# Designing an antibody Fv against an endonuclease

Target endonuclease: MIHPKLEIVPTDSCIEWTGAHHKNGYGVISLNRKVAHELGVSRVQFVHRASYMQHKGPIPSGLVVRHTCDNKRCYNPEHLLLGTQKDNADDAVERGLSKRN

Starting heavy chain (HC) and light chain (LC), each numbered sequentially: VH: QVQLVESGGGVVQPGRSLRLSCAASGFTFRRYSMHWVRQAPGKGLEWVAVIYDRSGITYYADSVKGRFTISRDNSKNTLYLQMNSLRAEDTAVYYCARQGIGLFGEPLGMNIWGQGTMVTVSS VL: DIQMTQSPSTLSASVGDRVTITCRASQSVYIWFAWYQQKPGKAPKLLIYKASNLQSGVPLRFSGSGSGTEFTLTISSLQPDDFATYYCQQYQNGYTFGQGTKVEIK

Backbone model:
């Protein structure tokens, strides 16, 4: 378990993040320091990436997590899939979050 | 009952191409990430490539990037490996393998393997 | 690129012995780690997934431990059926195997 706020009951509907948001509209979450260290990531993460890591598995280098529902605040793992780095703005923001730790 | 069967191996000259197939049965093929793993004679296992479930995203070992292409046809329950620009060091038994899925959708190890097909690259 | 270093390369043991094989990752792989058994002329068989979870049908004498960079496979009481080569694998980033440990029964 990566974060208790990411626990979910299975559903086909979007699950909306109600916490902090980045300027680009994506939800952000702070991980426990110990968890972030064990994962080799920064403490501040996009919620959809953290949800993917908790429920679906690791995110290989060079890949990103994208929504199938087009809802930036959704963290339902059934609405998340791995994708390529086609959006340079989102990719640059993700790198910035990783570098802060 | 759950089965993977590789085919398409053979002897080819360096620089040539070969296409491997892996026929899946006994499970819902499209729901699983699928892999190719190879083993040179007398050597250890080497992961080659994955094609992820649902997304269809592919990921490759550095040793085969740009030369090999993993693909799947979910309507035929078949995984493929297109191997171009073959080299002597590609000589190996090639296995297809299914990534296990945990109760919460998380990846497990490779829990189903085929018996392998031999590829020999020599002049 | 994550390197997986297995030790020992070859191990000789008697039936009934406790056998320990170790695997070190060059960087953290968290729990995304597996152990496989392979007998000559056969495909590999999954033993352990997520570092410590026993695959269905694998005997209880097998156990896995570790997280991050250090992992251990233990066979509590070696049996004749356990003569095989054992491979570790990380699946955090890529799917790198260790070089293998051949277990020979004296």
């Amino acid at each position: 378990m990566i974060h208790p706020k990411l626990e979910i009951v299975p559903t086909d509907s979007c699950i909306e993040w109600t916490g902090a948001h980045h300027k680009n509209g994506y939800g952000v979450i702070s991980l426990n320091r110990k968890v972030a260290h064990e994962l080799g990531v920064s403490r501040v993460q996009f919620v959809h990436r953290a949800s993917y890591m908790q429920h679906k598995g690791p995110i290989p280098s060079g890949l990103v997590v994208r929504h199938t529902c087009d809802n930036k605040r959704c963290y339902n793992p059934e609405h998340l899939l791995l994708g390529t780095q086609k959006d340079n703005a989102d990719d640059a923001v993700e790198r910035g979050l990783s570098k802060r730790n | 009952q759950v089965q993977l069967v590789e085919s398409g191996g053979g002897v080819v000259q360096p620089g040539r191409s070969l296409r491997l197939s892996c026929a899946a049965s006994g499970f819902t093929f499209r729901r699983y990430s699928m892999h190719w793993v190879r083993q040179a004679p007398g050597k250890g296992l080497e992961w080659v490539a994955v094609i992820y479930d649902r997304s269809g995203i592919t990921y490759y070992a550095d040793s085969v990037k740009g030369r090999f292409t993993i693909s799947r046809d979910n309507s035929k329950n078949t995984l493929y490996l297109q191997m171009n620009s073959l080299r002597a060091e590609d000589t190996a038994v090639y296995y297809c393998a299914r990534q296990g899925i945990g109760l919460f959708g998380e990846p497990l190890g490779m829990n189903i393997w085929g018996q392998g097909t031999m590829v020999t690259v020599s002049s | 690129d994550i390197q997986m270093t297995q030790s020992p390369s070859t191990l000789s043991a008697s039936v009934g012995d406790r056998v320990t094989i170790t695997c070190r990752a060059s960087q953290s792989v968290y729990i995304w780690f597996a152990w496989y058994q392979q007998k000559p002329g056969k495909a590999p068989k999954l033993l352990i997934y997520k570092a410590s979870n026993l695959q269905s049908g694998v005997p209880l004498r097998f156990s896995g431990s570790g997280s991050g960079t250090e992992f251990t496979l233990t066979i509590s009481s070696l049996q004749p059926d356990d003569f095989a080569t054992y491979y570790c694998q990380q699946y955090q980033n890529g799917y790198t195997f260790g070089q293998g440990t051949k277990v020979e029964i004296k």

Every structure and outcome here comes from computer prediction, not laboratory measurement.

## CDR-H2 and other loops

Round 1. The starting design is the first template, the best design so far. HC Y52 rests against target L82. What does Y to L at position 52 do?

Prediction: Computed binding goes down, and no reliable pose emerges. Leucine is also hydrophobic, but may lack the reach and flat face of the ring.

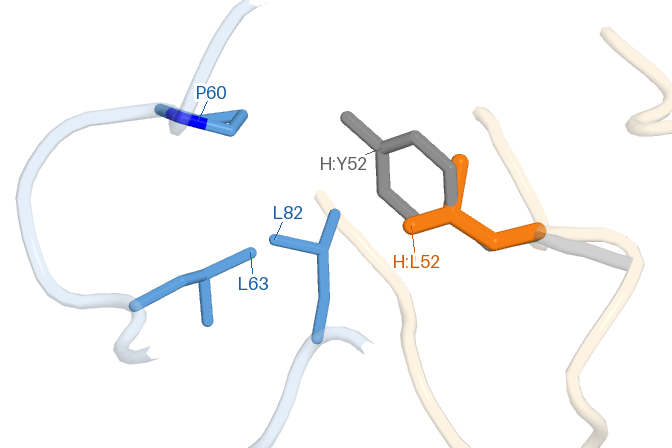
HC Y to L at position 52, overlaid on the earlier pose near target P60, L63 and L82, with the old side chain gray, the new orange and the target blue. Throughout, dashed lines are the polar contacts of just the one model drawn; the description keeps to bonds found in a majority of the models.

Round 2. HC I57 touches target L63 and G83, HC F104 grazes target H55, and LC N93 contacts target P60 and hydrogen-bonds to S61. What about HC I to R at position 57, HC F to Y at position 104 and LC N to R at position 93?

Prediction: The modelled interface deteriorates, leaving placement uncertain. Arginine may suit the nonpolar patch poorly, but the substitutions cannot be judged separately.

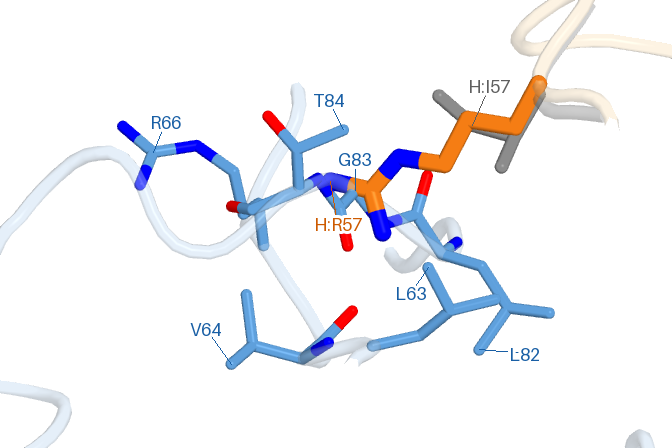
HC I to R at position 57, overlaid on the earlier pose near target L63, L82 and G83.

Round 3. What if only the HC isoleucine beside target L63 and G83 changes, I to S at position 57?

Prediction: Down goes computed binding, again without a dependable pose. Small, polar serine probably cannot replace isoleucine's hydrophobic packing.

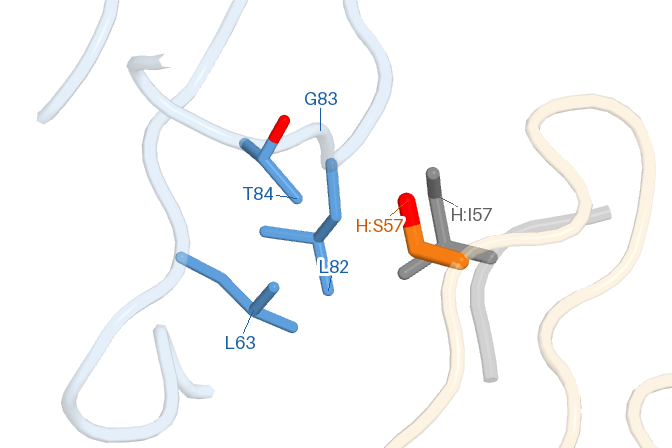
HC I to S at position 57, with target L63, L82, G83 and T84.

## CDR-H3 and the light-chain loops

Round 4. HC E106 only brushes target H55 and K56. How does E to L at position 106 fare?

Prediction: The modelled interface improves, making this the template. Leucine settles against both residues, and HC F104 now packs against target I8, P10 and H55, although LC N93 loses a hydrogen bond to target S61. Nonpolar contact seems more useful here than a charge that formed no salt bridge.

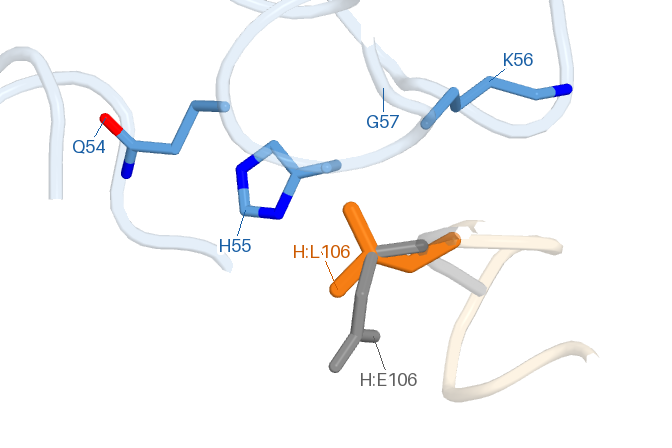
HC E to L at position 106, with target Q54, H55, K56 and G57.

Round 5. HC I101 has no lasting contact, HC L103 skims target H55, and LC Y30 lies against target E38 and L39. What follows from HC I to K at position 101, HC L to I at position 103 and LC Y to L at position 30?

Prediction: Computed binding goes down. HC K101 finds no partner, HC I103 meets target P10, and LC L30 keeps tyrosine's partners. These contacts do not explain the decline.

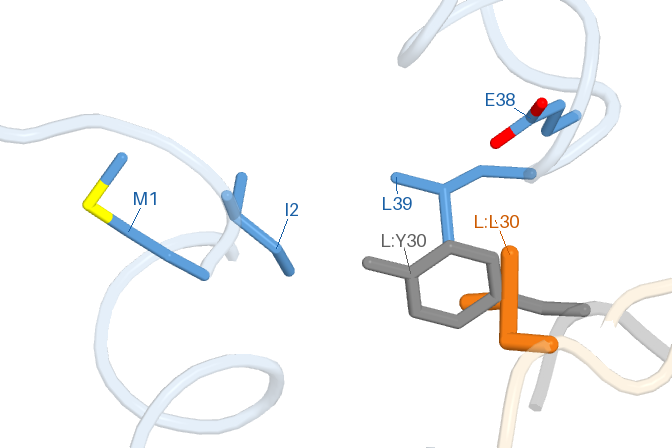
LC Y to L at position 30, with target M1, I2, E38 and L39.

Round 6. And LC Y to L at position 30 alone, beside target E38 and L39?

Prediction: The modelled interface deteriorates. Leucine touches the same residues, perhaps covering them less fully. LC N93 regains its hydrogen bond to target S61, but HC L106 loses target H55.

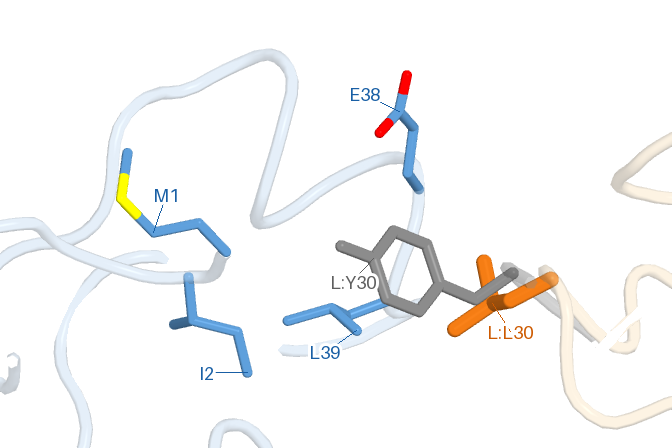
LC Y to L at position 30, with target M1, I2, E38 and L39.

Round 7. LC Q92 lightly touches target P58, I59 and P60. What does Q to F at position 92 bring?

Prediction: Computed binding holds about steady, and the template stays. The ring only grazes target P58. The pose shifts, and gains and losses may cancel: HC R31 and D53 form salt bridges with target E78 and K56, while HC Y59 loses a hydrogen bond and HC F104 some packing.

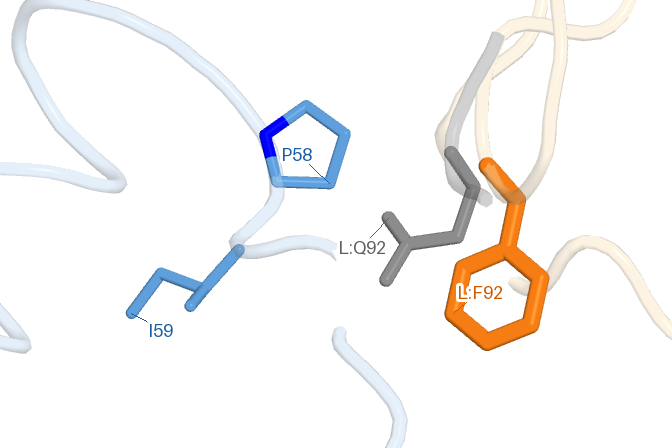
LC Q to F at position 92, with target P58 and I59.

Round 8. Returning to the LC tyrosine on target E38 and L39, what about Y to W at position 30?

Prediction: Computed binding goes down, even though tryptophan keeps both partners and adds target I2. With smaller and larger replacements each falling short, shape may matter more than size in this pose.

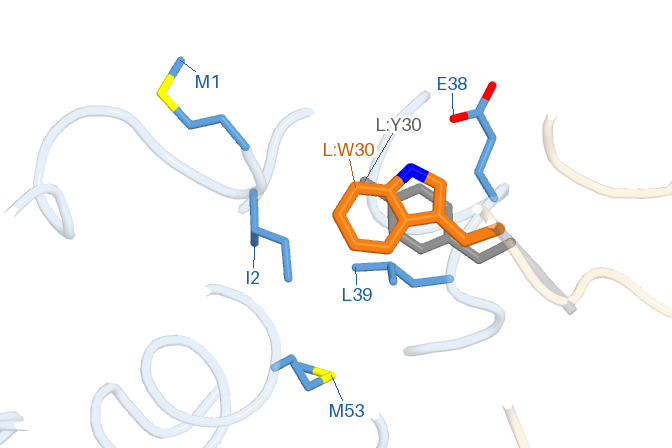
LC Y to W at position 30, with target M1, I2, E38, L39 and M53.

## Around target E38, S61 and L82

Round 9. HC Y52 contacts target L82, while LC S28 and N93 hydrogen-bond to the backbones of target E38 and S61, respectively. What happens with HC Y to W at position 52, LC S to N at position 28 and LC N to K at position 93?

Prediction: The modelled interface deteriorates sharply, with no trustworthy pose. Each larger side chain could disturb an existing contact, so blame cannot be assigned.

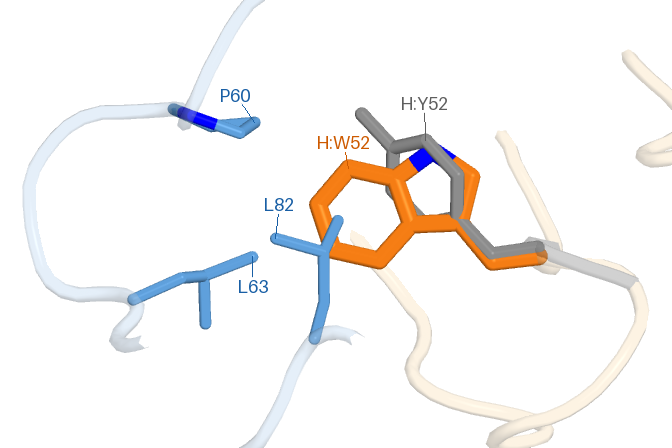
HC Y to W at position 52, overlaid on the earlier pose near target P60, L63 and L82.

Round 10. HC G109 makes no stable contact, LC Y30 touches target E38 and L39, and LC N93 engages target S61. What about HC G to I at position 109, LC Y to L at position 30 and LC N to E at position 93?

Prediction: Computed binding goes up greatly, and all three enter the template. LC L30 adds target G40, LC E93 hydrogen-bonds to both backbone and side chain of target S61, and HC I109 still has no steady partner. The pose shifts, bringing salt bridges from HC R31 to target E78 and HC D53 to target K56, while HC Y59 and F104 lose contacts. Similar bridges brought no net gain in round 7, and LC L30 alone hurt, so the benefit probably depends on the other substitutions or their combination.

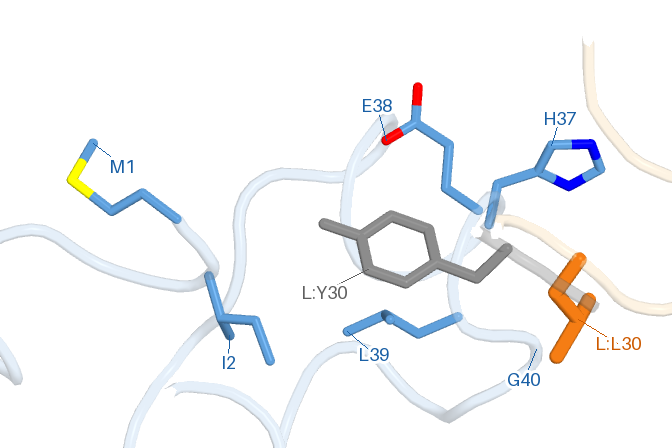
LC Y to L at position 30, with target residues including E38, L39 and G40.

## The heavy-chain loops and their surroundings

Round 11. HC Y52 still leans on target L82. How does Y to R at position 52 compare?

Prediction: Computed binding goes down steeply, and the pose becomes uncertain. Neither leucine nor charged arginine replaces tyrosine, suggesting that its ring fits this nonpolar spot closely.

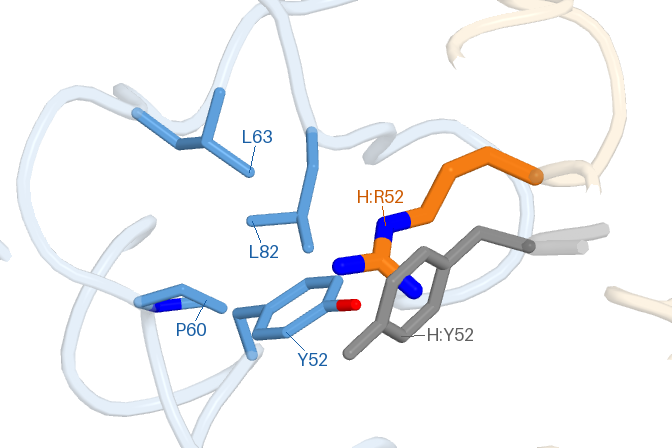
HC Y to R at position 52, with target Y52, P60, L63 and L82.

Round 12. HC L108 lies along target H55, K56 and G57. What does L to M at position 108 do?

Prediction: The modelled interface deteriorates. Methionine keeps those partners and adds target Q54, while HC L103 gains target H55. Contacts do not account for the loss; methionine's flexibility might.

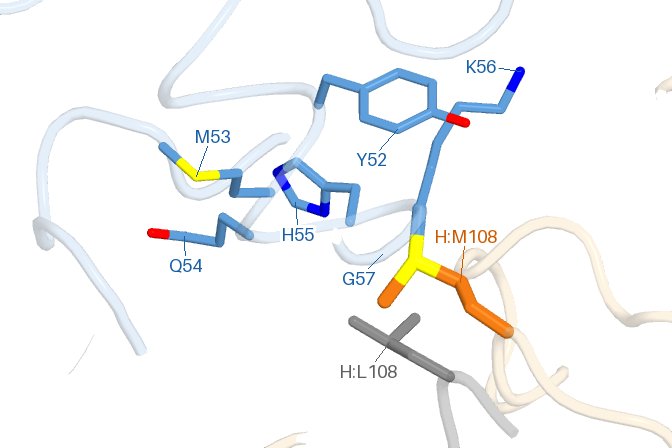
HC L to M at position 108, with target Y52 through G57.

Round 13. HC F104 sits against target P10. What comes of F to P at position 104?

Prediction: A large drop in computed binding follows. Proline makes no lasting contact, and neighbouring HC L103 loses target I8 and P10. Proline's constrained backbone probably reshapes the loop.

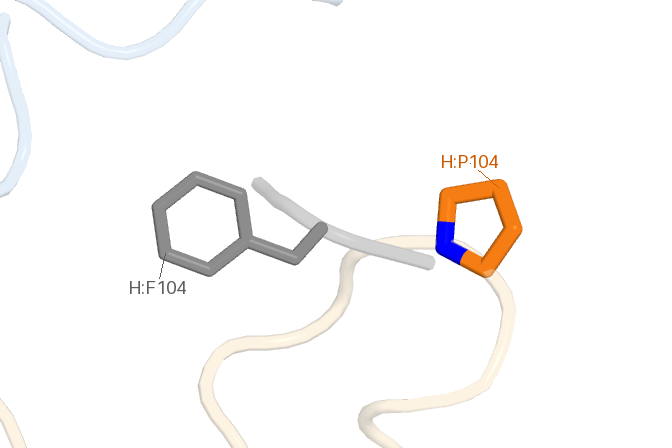
HC F to P at position 104, with the old binder overlaid on the new pose.

Round 14. HC I57 covers target L63, L82 and G83, and HC L108 covers target H55 through G57. What about I to N at position 57 with L to F at position 108?

Prediction: The modelled interface deteriorates badly. Asparagine only skims target L82, G83 and T84, phenylalanine trades target H55 for target Y52, and HC Q99 loses its hydrogen bond to target K56's backbone. Lost hydrophobic packing would echo round 3, but either substitution could be responsible.

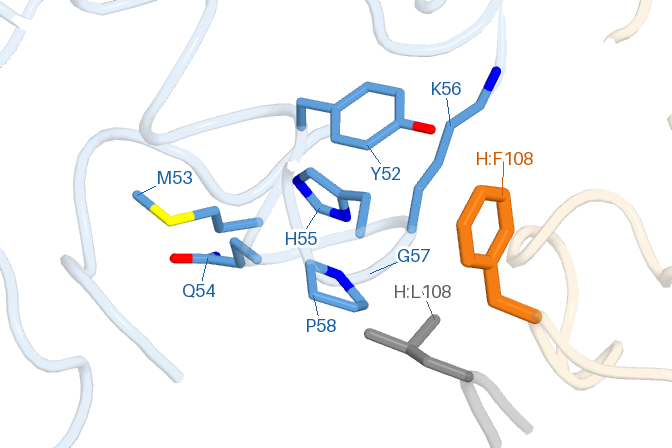
HC L to F at position 108, with target Y52 through P58.

Round 15. HC Y59 touches target P60 and L63, and HC I101 brushes target H55. How do Y to L at position 59 and I to K at position 101 fare?

Prediction: Computed binding goes up, and the template takes both. Leucine keeps target P60, lysine forms a salt bridge with target E78, and HC R31 gains one with target D12, though HC F104 loses target P10. Lysine had no partner in round 5, so the shifted pose may have put this acid within reach. Neither substitution is isolated here.

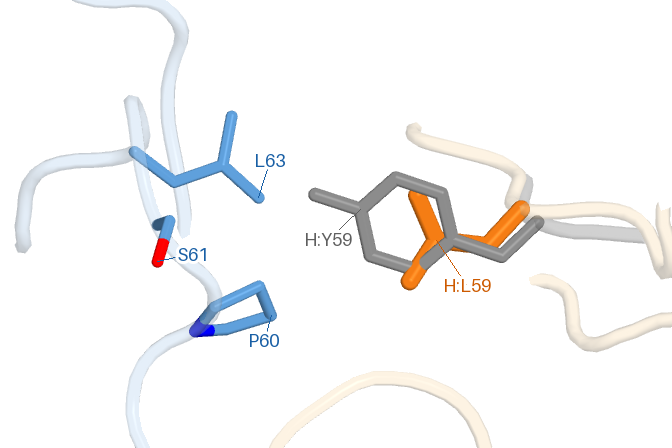
HC Y to L at position 59, with target P60, S61 and L63.

Round 16. HC D53 pairs with target K56, HC L103 nestles among target I8, P10, P77 and E78, and LC Y91 touches target P58. What follows from HC D to N at position 53, HC L to F at position 103 and LC Y to P at position 91?

Prediction: Computed binding goes far down, with no credible pose. Lost charge, crowding or a distorted loop could each contribute.

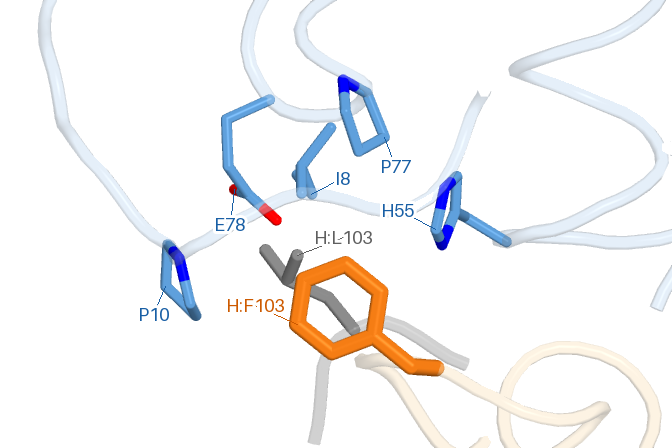
HC L to F at position 103, overlaid near target I8, P10, H55, P77 and E78.

## The whole interface

The best design comes from round 15. Its confidently modelled interface is far better than the start's, and it carries HC L59, K101, L106 and I109 with LC L30 and E93.

Final sequence: VH: QVQLVESGGGVVQPGRSLRLSCAASGFTFRRYSMHWVRQAPGKGLEWVAVIYDRSGITLYADSVKGRFTISRDNSKNTLYLQMNSLRAEDTAVYYCARQGKGLFGLPLIMNIWGQGTMVTVSS VL: DIQMTQSPSTLSASVGDRVTITCRASQSVLIWFAWYQQKPGKAPKLLIYKASNLQSGVPLRFSGSGSGTEFTLTISSLQPDDFATYYCQQYQEGYTFGQGTKVEIK

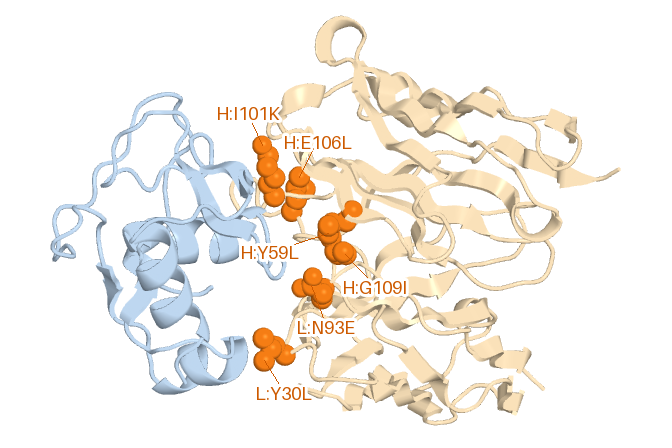
The final complex, with the target pale blue, the binder pale orange and side chains that differ from the start as orange spheres.

The predictions favor hydrophobic side chains that fit closely: HC Y52 and I57 at target L82 and G83, HC L108 along target H55 through G57, and HC L103 among target I8, P10 and P77. They also favor leucine over glutamate at HC 106. On the light chain, L30, I31 and W32 cover target L39, while W32 and Y91 meet target P58.

Around this packing, the favored design matches charges, with HC R31 facing target D12 and E78, HC K101 facing target E78, and HC D53 facing target K56. LC E93 accepts hydrogen bonds from target S61.

The models argue against replacing HC Y52 or L108, putting polar residues at HC 57, or placing proline at HC 104. Extra contacts alone do not ensure better predicted binding, and a substitution that hurts alone can still belong to a favorable combination.